# Designing a minibinder against adenylyl-sulfate kinase

Target, adenylyl-sulfate kinase: MRVYWLTGLSAAGKTTLARELARRLRIKGEQVVLLDGDELREVFGAVSVNTDNHGRESRLALAFQYAHLCRILARQGLIVVIATISLFREIHTWNRKNLPGYFEVYLKVPIEELRRRDPKGIYRRFDAGELTDVAGLDLQVDEPEAADWVVEFQLGRSAEEIADELMNRLMEKNHEN

Starting binder: MTRFQRVMQEFGRRLKEEMGASRKQILKNQAKVLKQLIKSVGGEDREELKRMYRETKRKIAAV

The two are predicted to dock like this:
Amino acid sequence: MRVYWLTGLSAAGKTTLARELARRLRIKGEQVVLLDGDELREVFGAVSVNTDNHGRESRLALAFQYAHLCRILARQGLIVVIATISLFREIHTWNRKNLPGYFEVYLKVPIEELRRRDPKGIYRRFDAGELTDVAGLDLQVDEPEAADWVVEFQLGRSAEEIADELMNRLMEKNHEN
Amino acid sequence: MTRFQRVMQEFGRRLKEEMGASRKQILKNQAKVLKQLIKSVGGEDREELKRMYRETKRKIAAV
């Protein structure tokens, strides 16, 4: 049983890596549930009636909803791959204690590169004053302190290459010598 | 009971216990999770989830 928690700021490549990891695990015969925090926000945002969906408290509450769903799925023998920002110390601590086979990957990308990528226009809209409460800008985040892998940014390294390294690291942990 | 049926049962139990959700609220939230899970899996799992989603929608209409 395993929960792959892929975290990082907007535009860090979490969704692309999650899709590639899920694909490779499925090829190996694993039953994988692929989750994305943006899509889950639509699901769980409707149940949060008394919190601001954009502030720290609201985002933390949503992140716990994602974590609980991951646990429920993993306890049924499903492999969970989730791509989410959810950069809160409270979440990282809870996940490590409570999620079966928790494996945390932090995609650490400099803000300058995130701004260059900006596939959803989030950073441009923030800079234009059209958007607030952006993680890593005006909304403080907690950088993971004990991620199983911190993926340092390298110019030109593809999501496929990152997924190759991830699969190798997973094999090293479970490899029979 | 299938794995996804157990997932929905446990999800519903938490909504009741932690949020005091009514039966109708539980069913509506279960439907939303099912809709997301349909997007998140493939093959026979997706077809099972679609059947569960339709059943859940029927239960909502009956409440």

The site is a largely hydrophobic patch formed by a target strand (Q31 to D36) and helical stretches around V43 and I72, with a polar rim. The binder, which carries all the mutations, presents mainly its first two helices. All structures and effects on binding here are computed, not measured.

## Mutant 1

With R to D at position 6, R to Q at 14, M to R at 19 and L to Q at 37, the predicted hold loosens sharply. The original arginines hydrogen-bond to target Q76 and H68, while M19 and L37 cover target V47 and L73. The mutant has no reliable pose, so the damage cannot be localized.

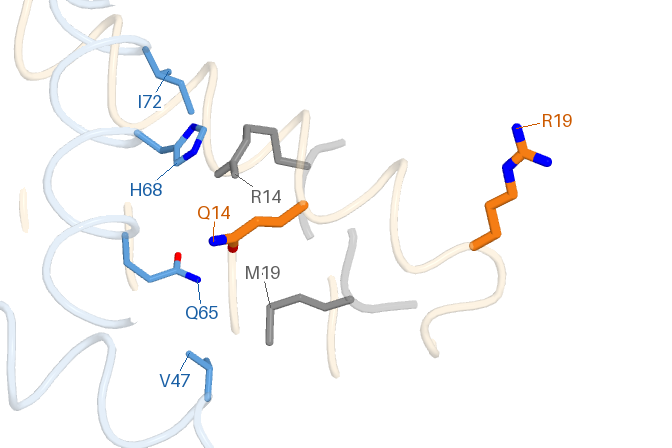
Binder M to R at 19 and R to Q at 14, overlaid on the earlier pose near target V47, Q65 and H68, with old side chains gray, new ones orange and target residues blue. Here and below, any dashes link polar atoms that lie close in one sampled model; the discussion ignores those that don't recur across predictions.

## Mutant 2

For R to Y at position 14 with D to Q at 45, predicted affinity rises. The tyrosine keeps the hydrogen bond to target H68 and also lies against Q65, plausibly offering a broader, stiffer surface. Binder Q45 only grazes target Q31, which the aspartate hydrogen-bonded. Both mutations enter the incumbent, the best design so far.

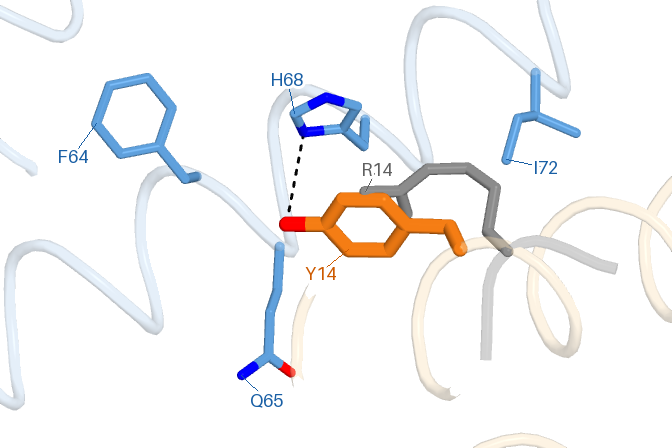
Binder R to Y at 14, beside target Q65 and H68.

## Mutant 3

Given E to A at position 10 and N to D at 29, the modelled complex is less stable. Alanine still touches target I72. The aspartate meets target V43 as well as F44, and placing a charge against these nonpolar residues may be the cost.

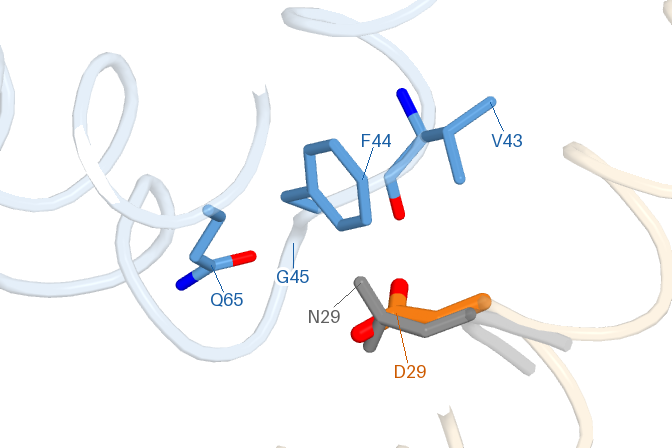
Binder N to D at 29, beside target V43 and F44.

## Mutant 4

Y to H at position 14 with K to R at 39 greatly weakens predicted binding. Histidine stays against target Q65 and H68, but its hydrogen bond goes to Q65 instead. Arginine, despite its charge, loses the lysine's salt bridge to target E39. Either could matter.

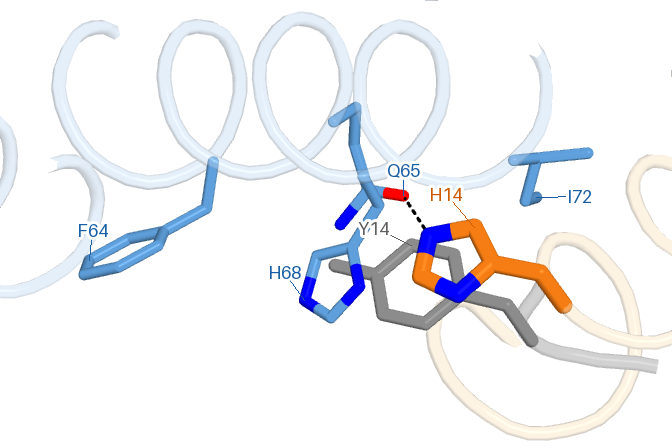
Binder Y to H at 14, beside target Q65 and H68.

## Mutant 5

With R to T at position 3, R to M at 6, V to T at 7 and K to Q at 28, the expected grip slackens markedly. The arginines' hydrogen bonds to target Q31 and Q76 disappear. Threonine 7 brings a hydroxyl to target I72 and L73, probably a poor match, while position 28 had little contact to lose.

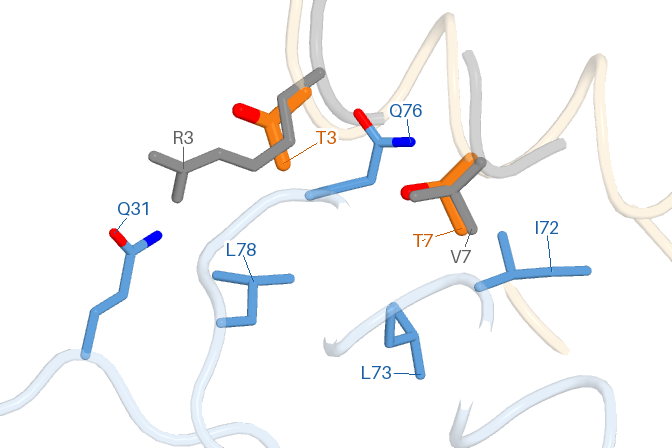
Binder V to T at 7 and R to T at 3, near target Q31, I72, L73 and Q76.

## Mutant 6

For R to L at position 3, E to F at 10, K to I at 28 and K to M at 32, computed affinity falls. Leucine keeps the packing on target Q76 and L78 but cannot replace arginine's hydrogen bonds. Phenylalanine finds nothing beyond target I72, and neither I28 nor M32 holds a contact, although the binder's K32 reached target L40 and V43.

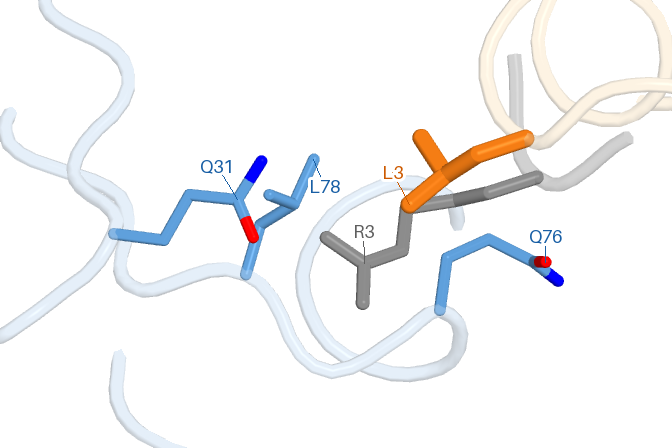
Binder R to L at 3, near target Q31, Q76 and L78.

## Mutant 7

Once the binder acquires F to E at position 4, V to L at 7, E to Q at 10 and K to R at 39, the predicted complex is far less stable. No trustworthy pose emerges. Glutamate would be an awkward partner for target L78, and leucine may crowd the valine's place among target I72, L73 and Q76.

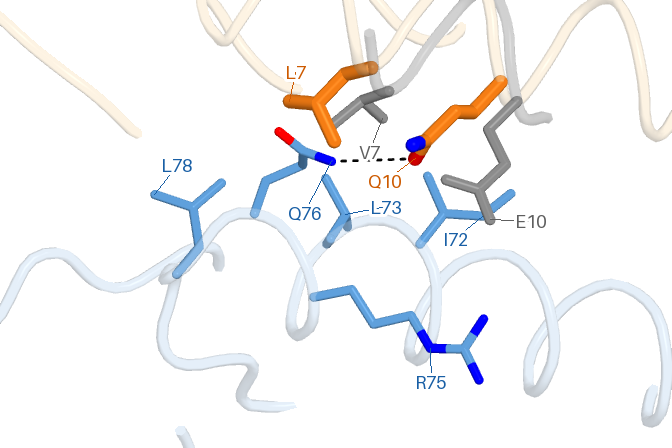
Binder V to L at 7 and E to Q at 10, near target I72, L73 and Q76.

## Mutant 8

Together, E to A at position 10, S to N at 22, K to R at 32 and Q to Y at 36 strengthen predicted binding. Tyrosine keeps glutamine's contacts with target L35, D36 and L40, adds packing on E39 and V43, and hydrogen-bonds to E39. Arginine hydrogen-bonds to the target backbone at E42 and V43. These gains are the likely explanation, since alanine stays on target I72 and position 22 remains unengaged. All four mutations carry forward.

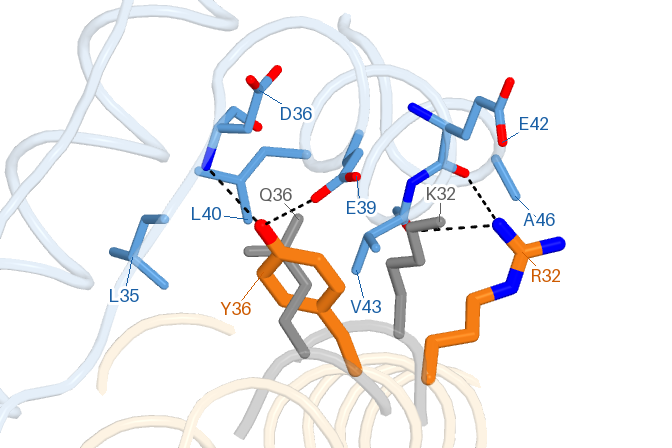
Binder Q to Y at 36 and K to R at 32, near target L35, D36, E39, E42 and V43.

## Mutant 9

With Y to W at position 36 and K to M at 39, the modelled hold loosens considerably. Tryptophan touches target L35 and E39 but loses L40, V43 and the tyrosine's hydrogen bonds, suggesting a poorer fit. Methionine gives up the salt bridge to target E39.

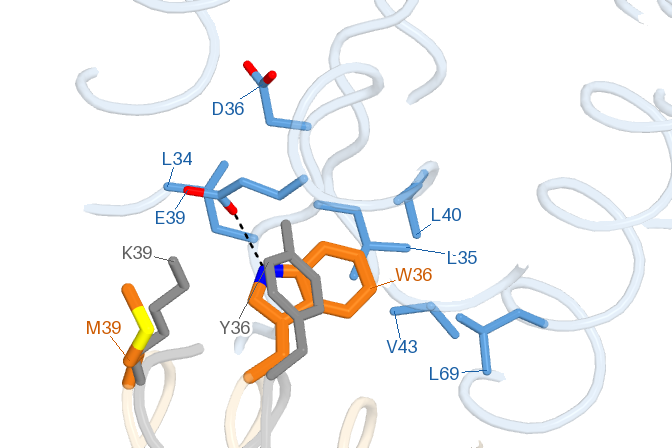
Binder Y to W at 36 and K to M at 39, near target L35, E39 and L40.

## Mutant 10

For R to H at position 6, V to L at 7, Y to F at 36 and L to E at 37, predicted affinity drops steeply. The pose is too uncertain to read. Phenylalanine lacks the hydroxyl for target E39, and glutamate would put charge near target V33, but neither is tested alone.

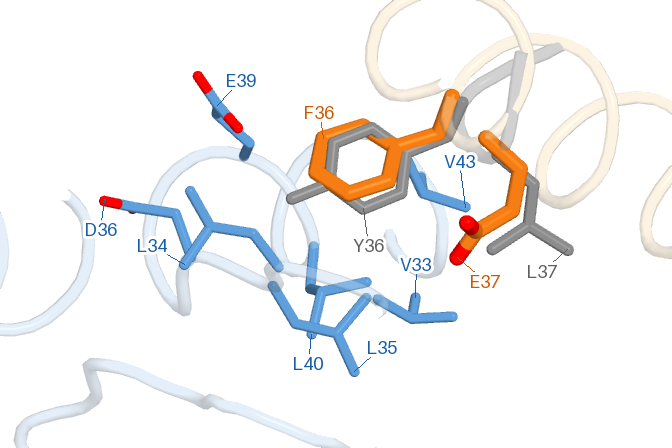
Binder Y to F at 36 and L to E at 37, overlaid on the earlier pose near target V33, L35 and E39.

## Mutant 11

Given F to W at position 4, V to P at 7, V to L at 41 and Q to P at 45, the computed complex is much less stable. Tryptophan adds contact with target L73 and leucine settles on V33. However, proline 7 loses target L73 and proline 45 loses the hydrogen bond to Q31 seen in the incumbent. Both prolines sit in helices, which they may distort.

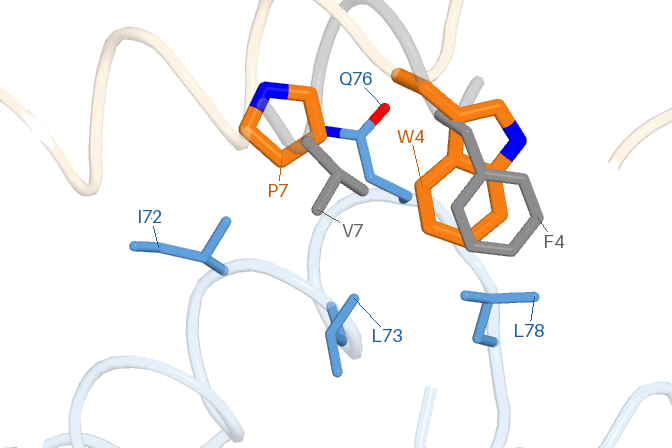
Binder V to P at 7 and F to W at 4, near target I72, L73, Q76 and L78.

## Mutant 12

Combining F to Y at position 4, F to I at 11, R to K at 32 and Y to F at 36 severely weakens predicted binding. Tyrosine 4 stays on target L78, but isoleucine trades F44 for L69. Positions 32 and 36 lose their hydrogen bonds, and the salt bridge to target E39 goes too. These conservative-looking swaps may dismantle a polar network.

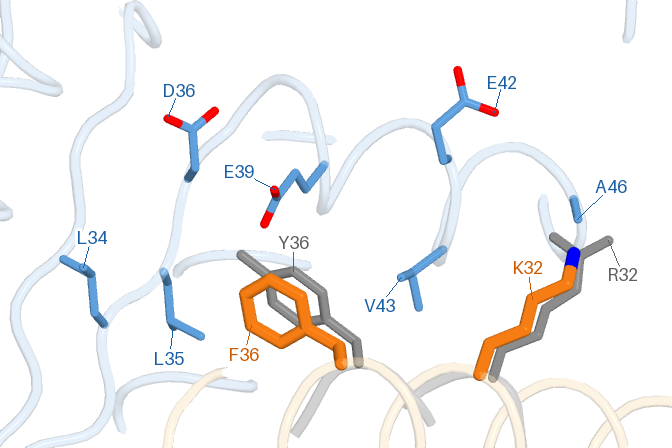
Binder Y to F at 36 and R to K at 32, near target D36, E39, E42 and V43.

## Mutant 13

With F to M at position 4, A to L at 21, I to T at 26 and N to L at 29, the predicted hold tightens. Leucine 29 spans target V43, F44 and V47, where the incumbent's asparagine touches only V47, and leucine 21 reaches V47 from the loop. Better nonpolar coverage is the likely reason, as methionine simply retains target L78 and position 26 stays out of contact. This becomes the incumbent.

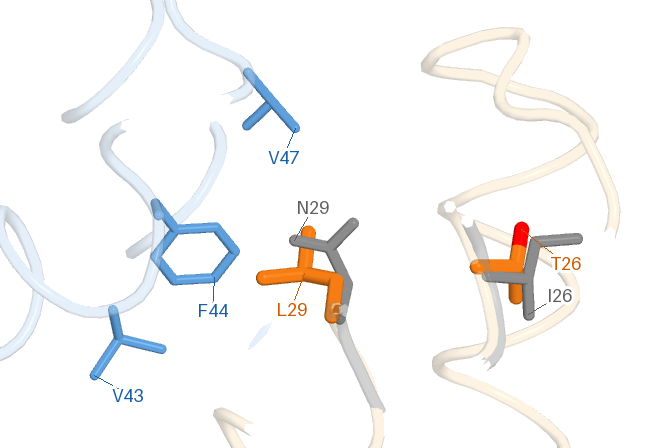
Binder N to L at 29 and I to T at 26, with target V43, F44 and V47.

## Mutant 14

For M to L at position 4 with F to Y at 11, expected affinity stays about level. Leucine only brushes target L78, and tyrosine keeps L69 and I72 but leaves F44. Binder Y14 gains target I72, perhaps compensating. The incumbent stands.

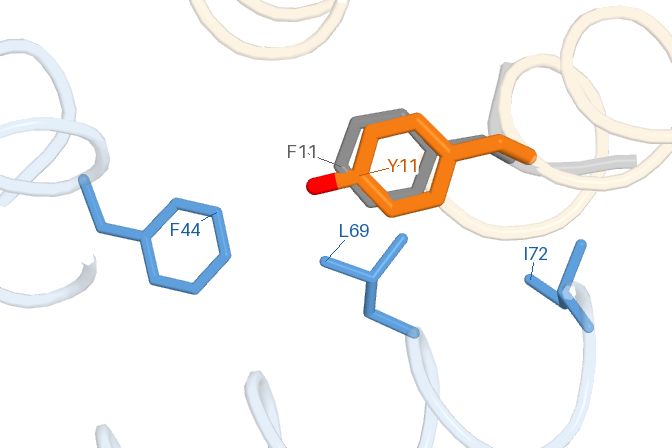
Binder F to Y at 11, near target F44, L69 and I72.

## Mutant 15

Once the binder takes R to T at position 6 and V to Q at 41, the modelled complex is far less stable. Threonine loses the hydrogen bond to target Q76. Glutamine gains bonds to target R26 and the L34 backbone, but binder S40 loses its bond to R26 and the salt bridge to target E39 breaks. The new bonds may come at the expense of existing ones.

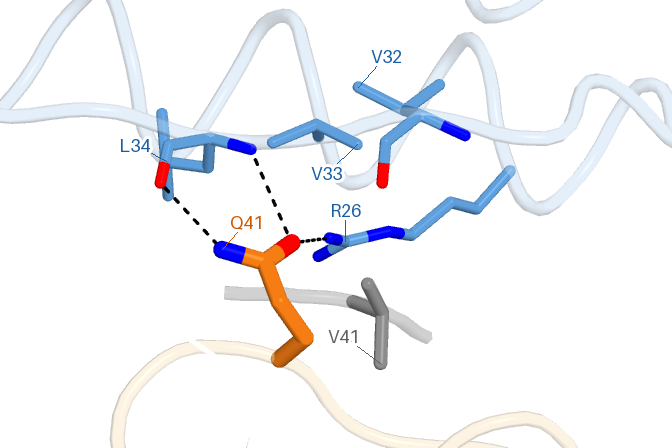
Binder V to Q at 41, near target R26, V33 and L34.

## Mutant 16

Together, R to E at position 3, M to F at 4, F to M at 11 and K to F at 39 weaken predicted binding. Glutamate keeps a hydrogen bond to target Q31 but loses Q76 and L78. Phenylalanine 4 adds target V33, whereas methionine only skims L69 and I72, and phenylalanine 39 forfeits the salt bridge.

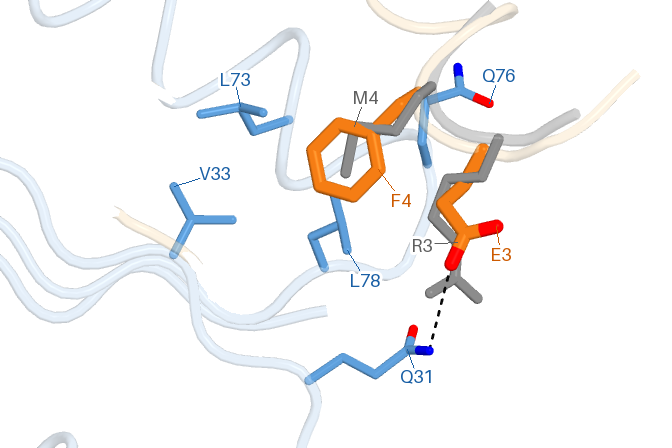
Binder R to E at 3 and M to F at 4, near target Q31, V33, Q76 and L78.

## What the target wants

Mutant 13, which includes the mutations of mutants 2 and 8, is the best design. Its interface is modelled with confidence, and its predicted binding is far better than that of the starting binder.

Final binder: MTRMQRVMQAFGRYLKEEMGLNRKQTLKLQARVLKYLIKSVGGEQREELKRMYRETKRKIAAV

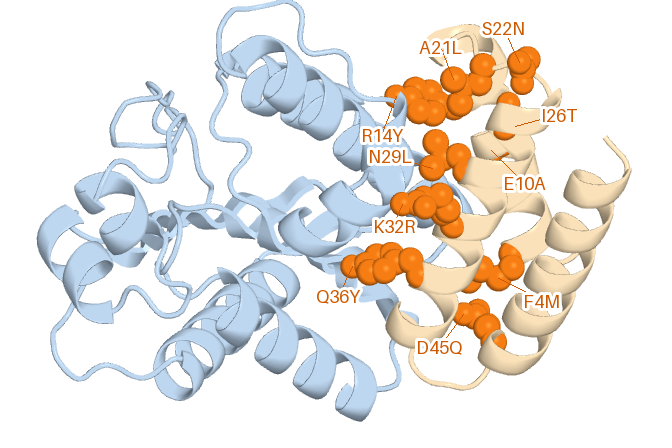
The final complex, with the target pale blue, the binder pale orange and side chains that differ from the start as orange spheres.

Because the mutations come in groups, each preference is an inference. The predictions favor nonpolar binder residues over the hydrophobic patch: valine at 7 against target I72 and L73, an aromatic ring at 11 against L69 and I72, leucines at 21 and 29 around V47, and methionine or a similar residue at 4 against L78. Alanine suffices at 10.

At the rim they favor side chains that can both pack and hydrogen-bond: arginines at 3 and 6 for target Q76, tyrosine at 14 beside H68, arginine at 32 for the backbone of E42 and V43, and tyrosine at 36 for E39. Binder K39 also pairs with target E39, and binder S40 ties onto the target strand at L34.

They disfavor acidic residues against the nonpolar surface, prolines within the helices, and replacing binder R3, R6, V7, Y36 or K39, even with close chemical relatives.